Biochemist: The target is Activator of Hsp90 ATPase homologue 1/2-like C-terminal domain-containing protein, from the Bacteroidota/Chlorobiota group.

Target sequence: MANIKHLITISCSANTIYRALTTKKGIQGWWTPDTVIEPAVDSIAEFTFGERYHNKMIIKDLQPDRRVEWECIEGDKEWIGTVFIFDLEDNDGKTILRFSQNNWREATDFYAYCNFQWGQYMVSLKHYCETGKGSPFDPNNFE

Starting minibinder: SRLERGQAILDYVERLKVRYPAPRAVDPLRVYGRSVRRYLVEPSSEESDVEWFEENAQRLARLFEARRRARERARQ

Predicted starting complex, target first:
């Protein structure tokens, strides 16, 4: 079992990041334009990346301005059962984000690919929260 | 057999749907049941997949039992 982990500091409030993680407009700004989401525990969020990746998450936990937790329940076989955690900690006018995708069965090539992609999307989230402009998935240029 | 175990997991998920009925819009257990069917009841699954999806079903069952107990406590 393996976990993907990234830690970044973002020059904004935890509330700004929480909204970026829990609203359609937010997710579309940094991750994927093809998004269905409501900020409700036990609801289903859908994140689609072109024709190749169609993922559905149960929202397991929402603690305003502190924590978002999802579990993948439909999508890629290696993603199903993995748990996404976004922990937010205020720190002197900035926010520390601790991201993880936990409970991978093993560290495959797809795991390594996702680890790199998550690093890039954490930068996208940082830029979105700090400037209003991220680098979400573009079906014409996603490598 | 692996296919029989996959069907047993799908049957278990169907029982969870009865015990933990979803609110009106989207049922997470129905969504998860599609994953079980896609990966365990179809021909391409492996033995380690069976164990993995069974563990996932049990985790979801524990989550929804905790939700049920919390709602019951709130009404008391």

Structural biologist: Every structure and binding effect we discuss is predicted, and none is measured.

Biochemist: What does the edit Asp49Glu do in the binder's third helix?

Structural biologist: The mutant ranks far worse than the starting design, which remains the incumbent, our best so far. Asp49 lies against target Lys77 and forms salt bridges with it and target Arg105. Glutamate, one methylene longer, keeps all of that. Elsewhere, binder Tyr39 loses a hydrogen bond to the backbone of target Lys77, while binder Arg24 gains one to that of target Val41. This exchange doesn't explain so large a drop.

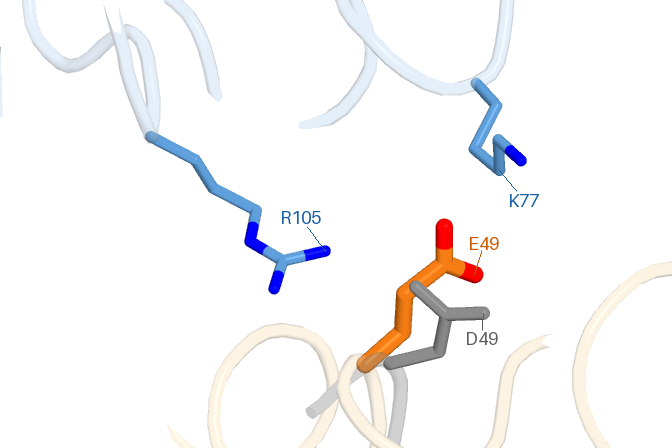
Asp49Glu beside target Lys77 and Arg105, with the old side chain gray, the new one orange and target residues blue. Each close-up shows one of several predicted models, with close polar atoms joined by dashes; the description keeps to bonds found in a majority of the models.

Biochemist: How about Val26Tyr in helix 2 with Phe64Asn in helix 3?

Structural biologist: Computed binding goes down sharply. Val26 and Phe64 rest on target Ile44 and Ile58, respectively, whereas the mutant cannot be placed reliably. Tyrosine may be too bulky, or polar asparagine a poor partner for isoleucine, but the effects can't be separated.

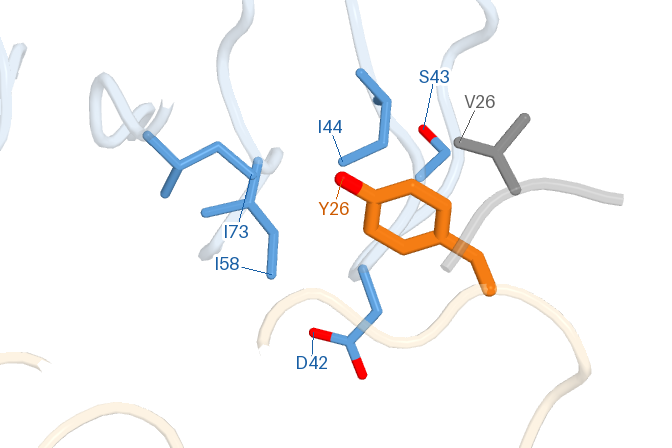
Val26Tyr, overlaid on the incumbent's pose, near target Ile44, Ile58 and Ile73.

Biochemist: And Leu60Met with Leu63Gln, both in helix 3?

Structural biologist: That pair ranks far worse. In the incumbent, Leu60 touches target Ile73 and Leu63 lies against target Lys60. The mutant has no dependable bound arrangement, so I can only infer that flexible methionine, polar glutamine or both replace the leucines' hydrophobic packing poorly.

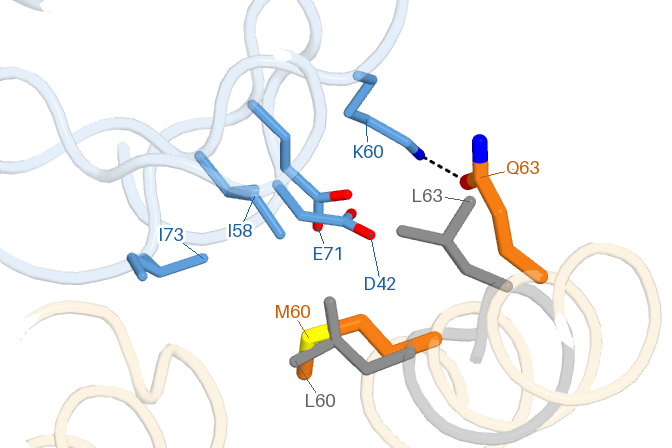
Leu60Met and Leu63Gln near target Ile58, Lys60 and Ile73.

Biochemist: What happens with Tyr39Gln in helix 2 and Arg75Ala in helix 3?

Structural biologist: Computed binding goes up, and this mutant becomes the incumbent. Tyr39 hydrogen-bonds to the target backbone at Gly75 and Lys77. Glutamine keeps only the Gly75 bond, but still nestles against target Lys77 and Ile80. Binder position 75 has no lasting contact with either side chain.

The surroundings shift too. Target Glu74 trades its salt bridge with binder Arg34 for one with Arg38 and gains contact with binder Ser35, while the backbone of binder Ser44 bonds to target Lys77. Binder Ser48 loses a hydrogen bond to target Arg105, and binder Phe53 loses its packing against target Ile80. The rearrangement may help, but neither edit can take the credit alone.

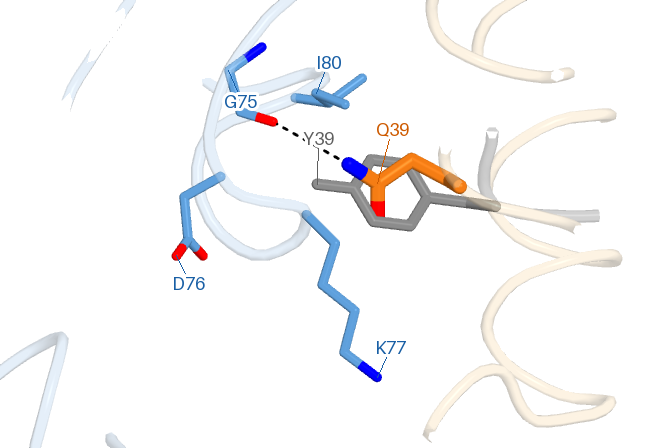
Tyr39Gln beside target Gly75, Lys77 and Ile80.

Biochemist: What does Ser35Thr do in helix 2?

Structural biologist: The ranking is essentially unchanged, so the incumbent keeps serine. Both side chains hydrogen-bond to the backbone of target Ile73. Threonine, with its extra methyl, leans on target Ile73 and Ile80 instead of Glu74. Meanwhile binder Gln39 loses its bond to target Gly75, and binder Trp52 its contact with target Met1, so gains and losses may cancel.

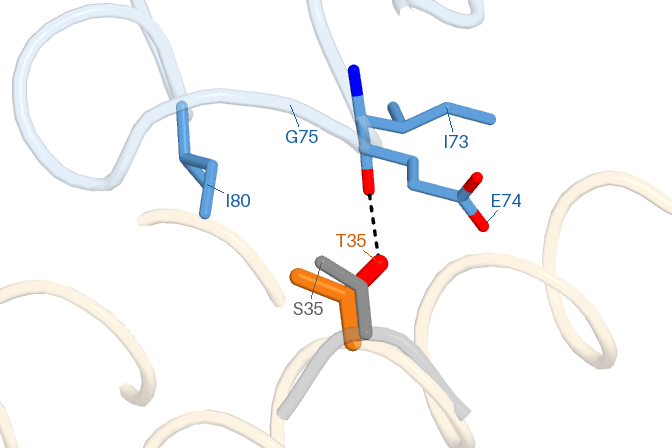
Ser35Thr with target Ile73, Glu74 and Ile80.

Biochemist: What about Ser44Asn, in a loop, together with Asp49Ala?

Structural biologist: Computed binding goes down steeply, and the mutant's position on the target is uncertain. Ser44 bonds to target Lys77 through its backbone, which asparagine could in principle do too. Alanine, however, cannot make Asp49's salt bridges to target Lys77 and Arg105. The missing charge is a plausible cause, though the loop edit may contribute.

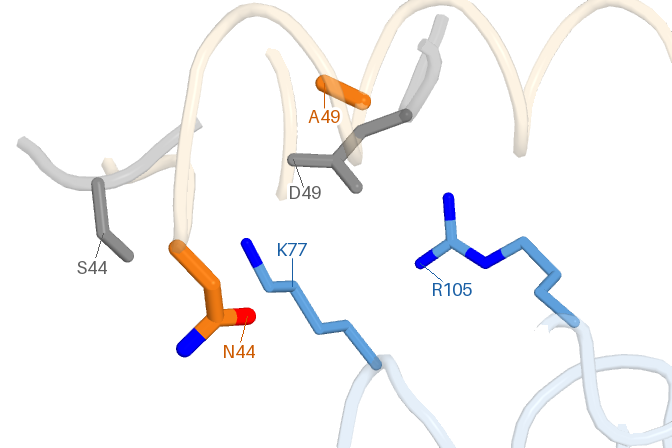
Ser44Asn and Asp49Ala, overlaid on the incumbent's pose, beside target Lys77 and Arg105.

Biochemist: And Ala70Glu in helix 3?

Structural biologist: It ranks about level with the incumbent and isn't kept. Neither side chain makes sustained contact with the target, so the added charge presumably has no partner there.

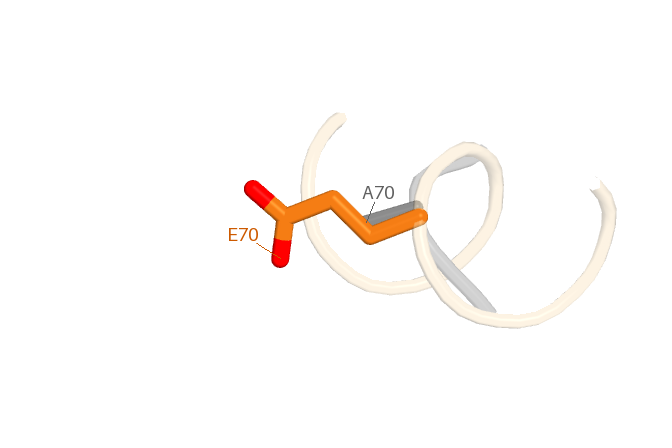
Ala70Glu, with no target residue close enough to draw.

Biochemist: How does Glu51Asp fare in the same helix?

Structural biologist: It ranks far worse. Glu51 has no persistent target contact, and the mutant gives no trustworthy complex, so contacts don't explain this. Aspartate favors helices less than glutamate does, and might unsettle the stretch carrying binder Asp49 and Trp52.

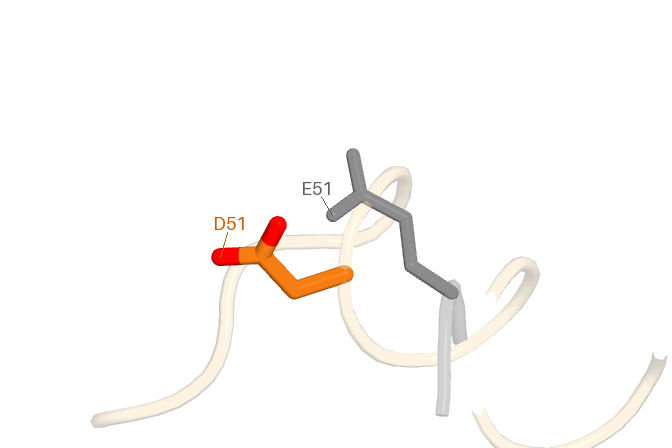
Glu51Asp, overlaid on the incumbent's pose, with no target residue near enough to show.

Biochemist: Suppose Ser35Thr comes with Phe53Leu in helix 3?

Structural biologist: The mutant ranks better, and both edits enter the incumbent. Thr35 keeps the bond to the backbone of target Ile73 and touches target Ile80 in place of Glu74. Neither Phe53 nor Leu53 engages the target steadily here. Hydrogen bonds from binder Gln39 to target Gly75 and from binder Ser44 to target Lys77 disappear. Since Ser35Thr alone is neutral, Leu53 seems to matter, by itself or together with threonine, although the contacts don't show why.

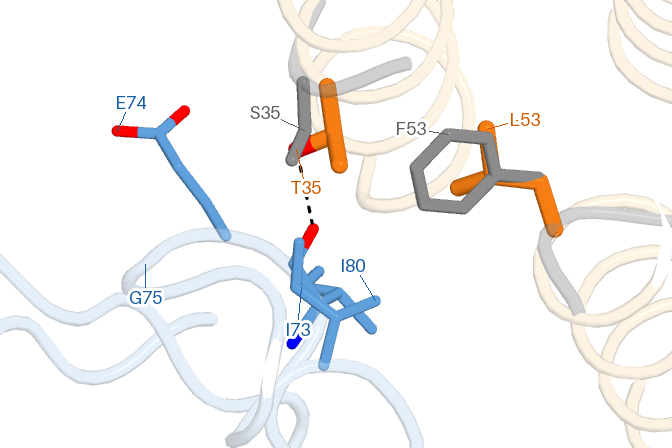
Ser35Thr and Phe53Leu near target Ile73, Glu74 and Ile80.

Biochemist: What comes of the loop edit Ala22Ser?

Structural biologist: Computed binding goes up, so Ser22 is carried forward. Neither alanine nor serine holds a target contact. Elsewhere, binder Arg24 now lies against target Asp42 and binder Arg59 hydrogen-bonds to the backbone of target Gly81, while binder Leu60 leaves target Ile73. The benefit looks indirect, perhaps from the loop changing how the helices sit.

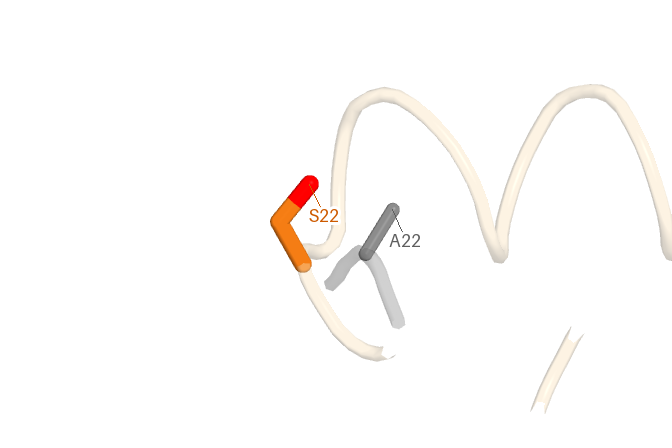
Ala22Ser, with no target residue within drawing range.

Biochemist: And Asn56Leu with Phe64Asn, both in helix 3?

Structural biologist: Together they rank far worse than the new incumbent. Asn56 only grazes target Ile80 and Gly81, while Phe64 covers target Ile58. No reliable placement emerges for the mutant. Both mutants containing Phe64Asn fare badly, which suggests that the ring's hydrophobic contact matters, but each carries another edit.

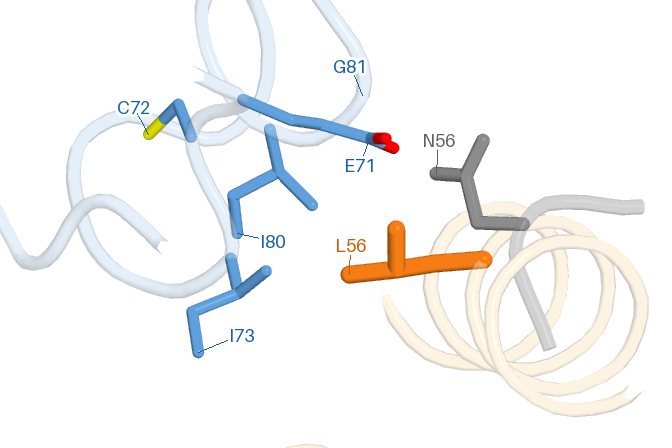
Asn56Leu near target Ile73, Ile80 and Gly81.

Biochemist: What about Arg24Leu in helix 2 with Leu53Ala?

Structural biologist: Computed binding goes down a long way, leaving the new contacts uncertain. Arg24 forms a salt bridge with target Glu38 and lies along target Asp42 and Ser43. Leucine cannot supply that charge. Leu53 merely brushes target Ile80, but shrinking it could loosen the binder's own packing, so either edit could be responsible.

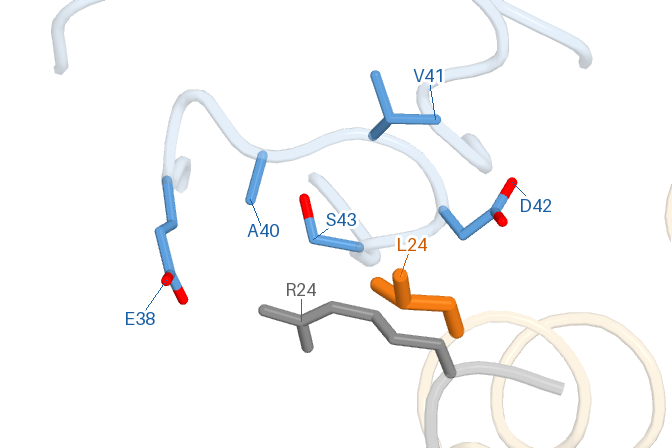
Arg24Leu, overlaid on the incumbent's pose, with target Glu38, Asp42 and Ser43.

Biochemist: How do Val31Thr and Thr35Ile do in helix 2?

Structural biologist: This mutant ranks far worse and has no well-defined docking. Val31 sits against target Lys56, Ile73 and Glu74, while Thr35 bonds to the backbone of target Ile73 and touches target Ile80. The edits put a hydroxyl into a packed site and remove one that makes a hydrogen bond. Either mismatch could be costly.

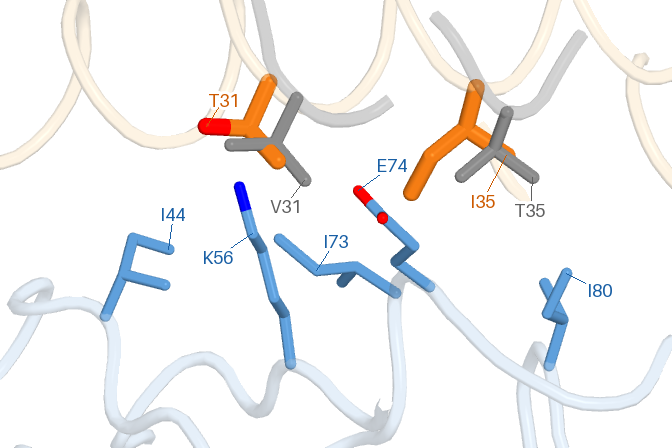
Val31Thr and Thr35Ile with target Lys56, Ile73, Glu74 and Ile80.

Biochemist: And Pro28Tyr in helix 2 with Ser48Asn in helix 3?

Structural biologist: Down goes computed binding, by a wide margin. Pro28 fits against target Ile44 and Ile58, and the backbone of Ser48 hydrogen-bonds to target Arg105. Tyrosine may not fit where compact proline does, or asparagine may shift that backbone, but the mutant's complex is too uncertain to tell.

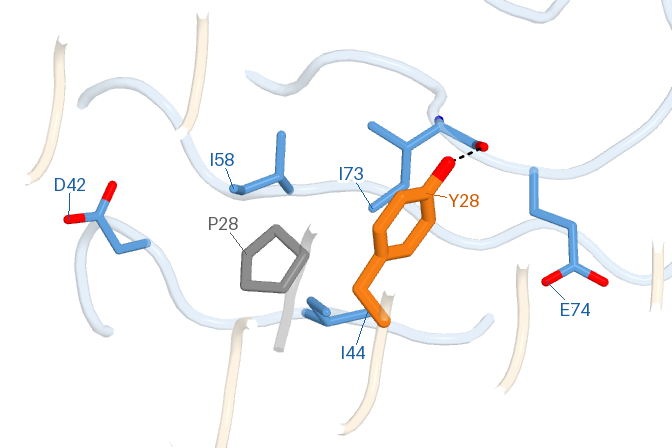
Pro28Tyr near target Ile44, Ile58 and Ile73.

Biochemist: What does Thr35Ser do alongside Leu63Met?

Structural biologist: The pair ranks worse, so the incumbent stands. Ser35 retains the bond to the backbone of target Ile73 but touches target Glu74 instead of Ile80. Met63 meets target Lys60 as leucine does. Binder Tyr32 and Leu60 even gain contact with target Ile73, so added contacts need not improve the prediction. Losing threonine's methyl in this background, or adding methionine's flexibility, may be the cost.

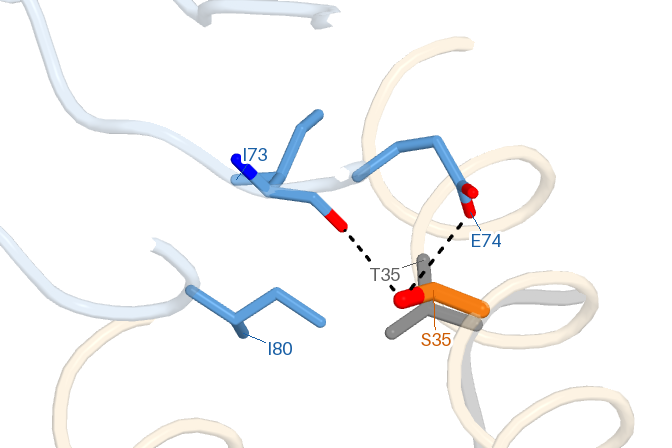
Thr35Ser beside target Ile73, Glu74 and Ile80.

Biochemist: What about Trp52Met with Arg67Phe in helix 3?

Structural biologist: Computed binding goes down heavily, with no credible bound structure. Trp52 lies against target Met1, Gly81 and Arg105 and hydrogen-bonds to the backbone of target Ile80. Arg67 forms a salt bridge with target Asp42 and bonds to the backbone of target Lys60. Methionine lacks the broad ring and its NH donor, and phenylalanine has neither charge nor a side-chain donor, so both losses could contribute.

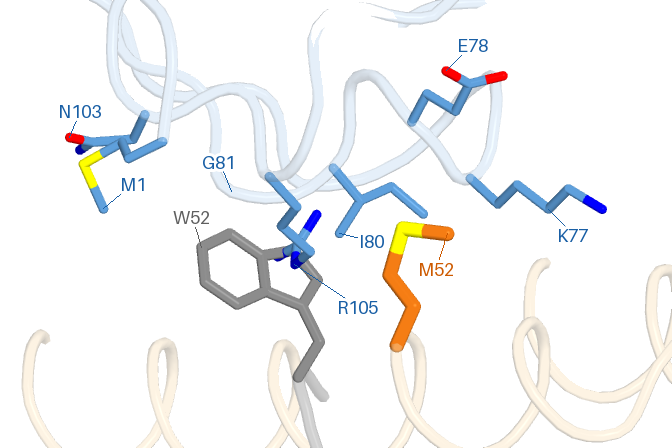
Trp52Met among target Met1, Ile80, Gly81 and Arg105.

Biochemist: Which design is best overall?

Structural biologist: The incumbent carrying Ala22Ser, Ser35Thr, Tyr39Gln, Phe53Leu and Arg75Ala. It ranks far better than the start, and its interface is predicted with confidence.

Final sequence: SRLERGQAILDYVERLKVRYPSPRAVDPLRVYGRTVRRQLVEPSSEESDVEWLEENAQRLARLFEARRRARERAAQ

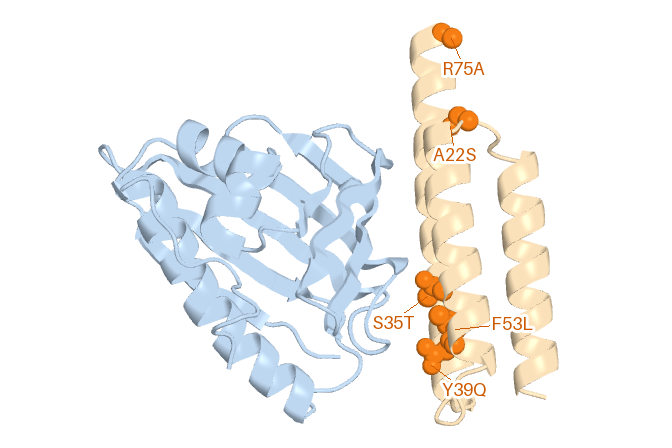
The whole final complex, with the target pale blue, the binder pale orange and side chains that differ from the start as orange spheres.

Biochemist: So what does this target want from a binder?

Structural biologist: The predictions favor helices 2 and 3 covering the target's isoleucines with nonpolar side chains: compact Pro28 on target Ile44 and Ile58, Val31 on target Ile73, and aromatic Phe64 on target Ile58. Binder Leu63 adds packing against target Lys60. They also favor hydrogen-bond donors facing the target backbone, with binder Thr35, Trp52 and Arg59 reaching target Ile73, Ile80 and Gly81, respectively. Complementary charges complete the modelled interface: binder Arg24 with target Glu38, binder Arg67 with target Asp42, and the binder's short Asp49 with target Lys77 and Arg105. The favored combination also has Gln39 against target Lys77, plus Ser22 and Leu53, which seem to act indirectly.

The predictions disfavor making the hydrophobic contacts polar, putting bulky rings in place of small residues, and removing those charges or donors, though that evidence comes from paired edits. Even conservative swaps need care, since Asp49Glu and Glu51Asp each preserve charge yet sharply lower computed binding.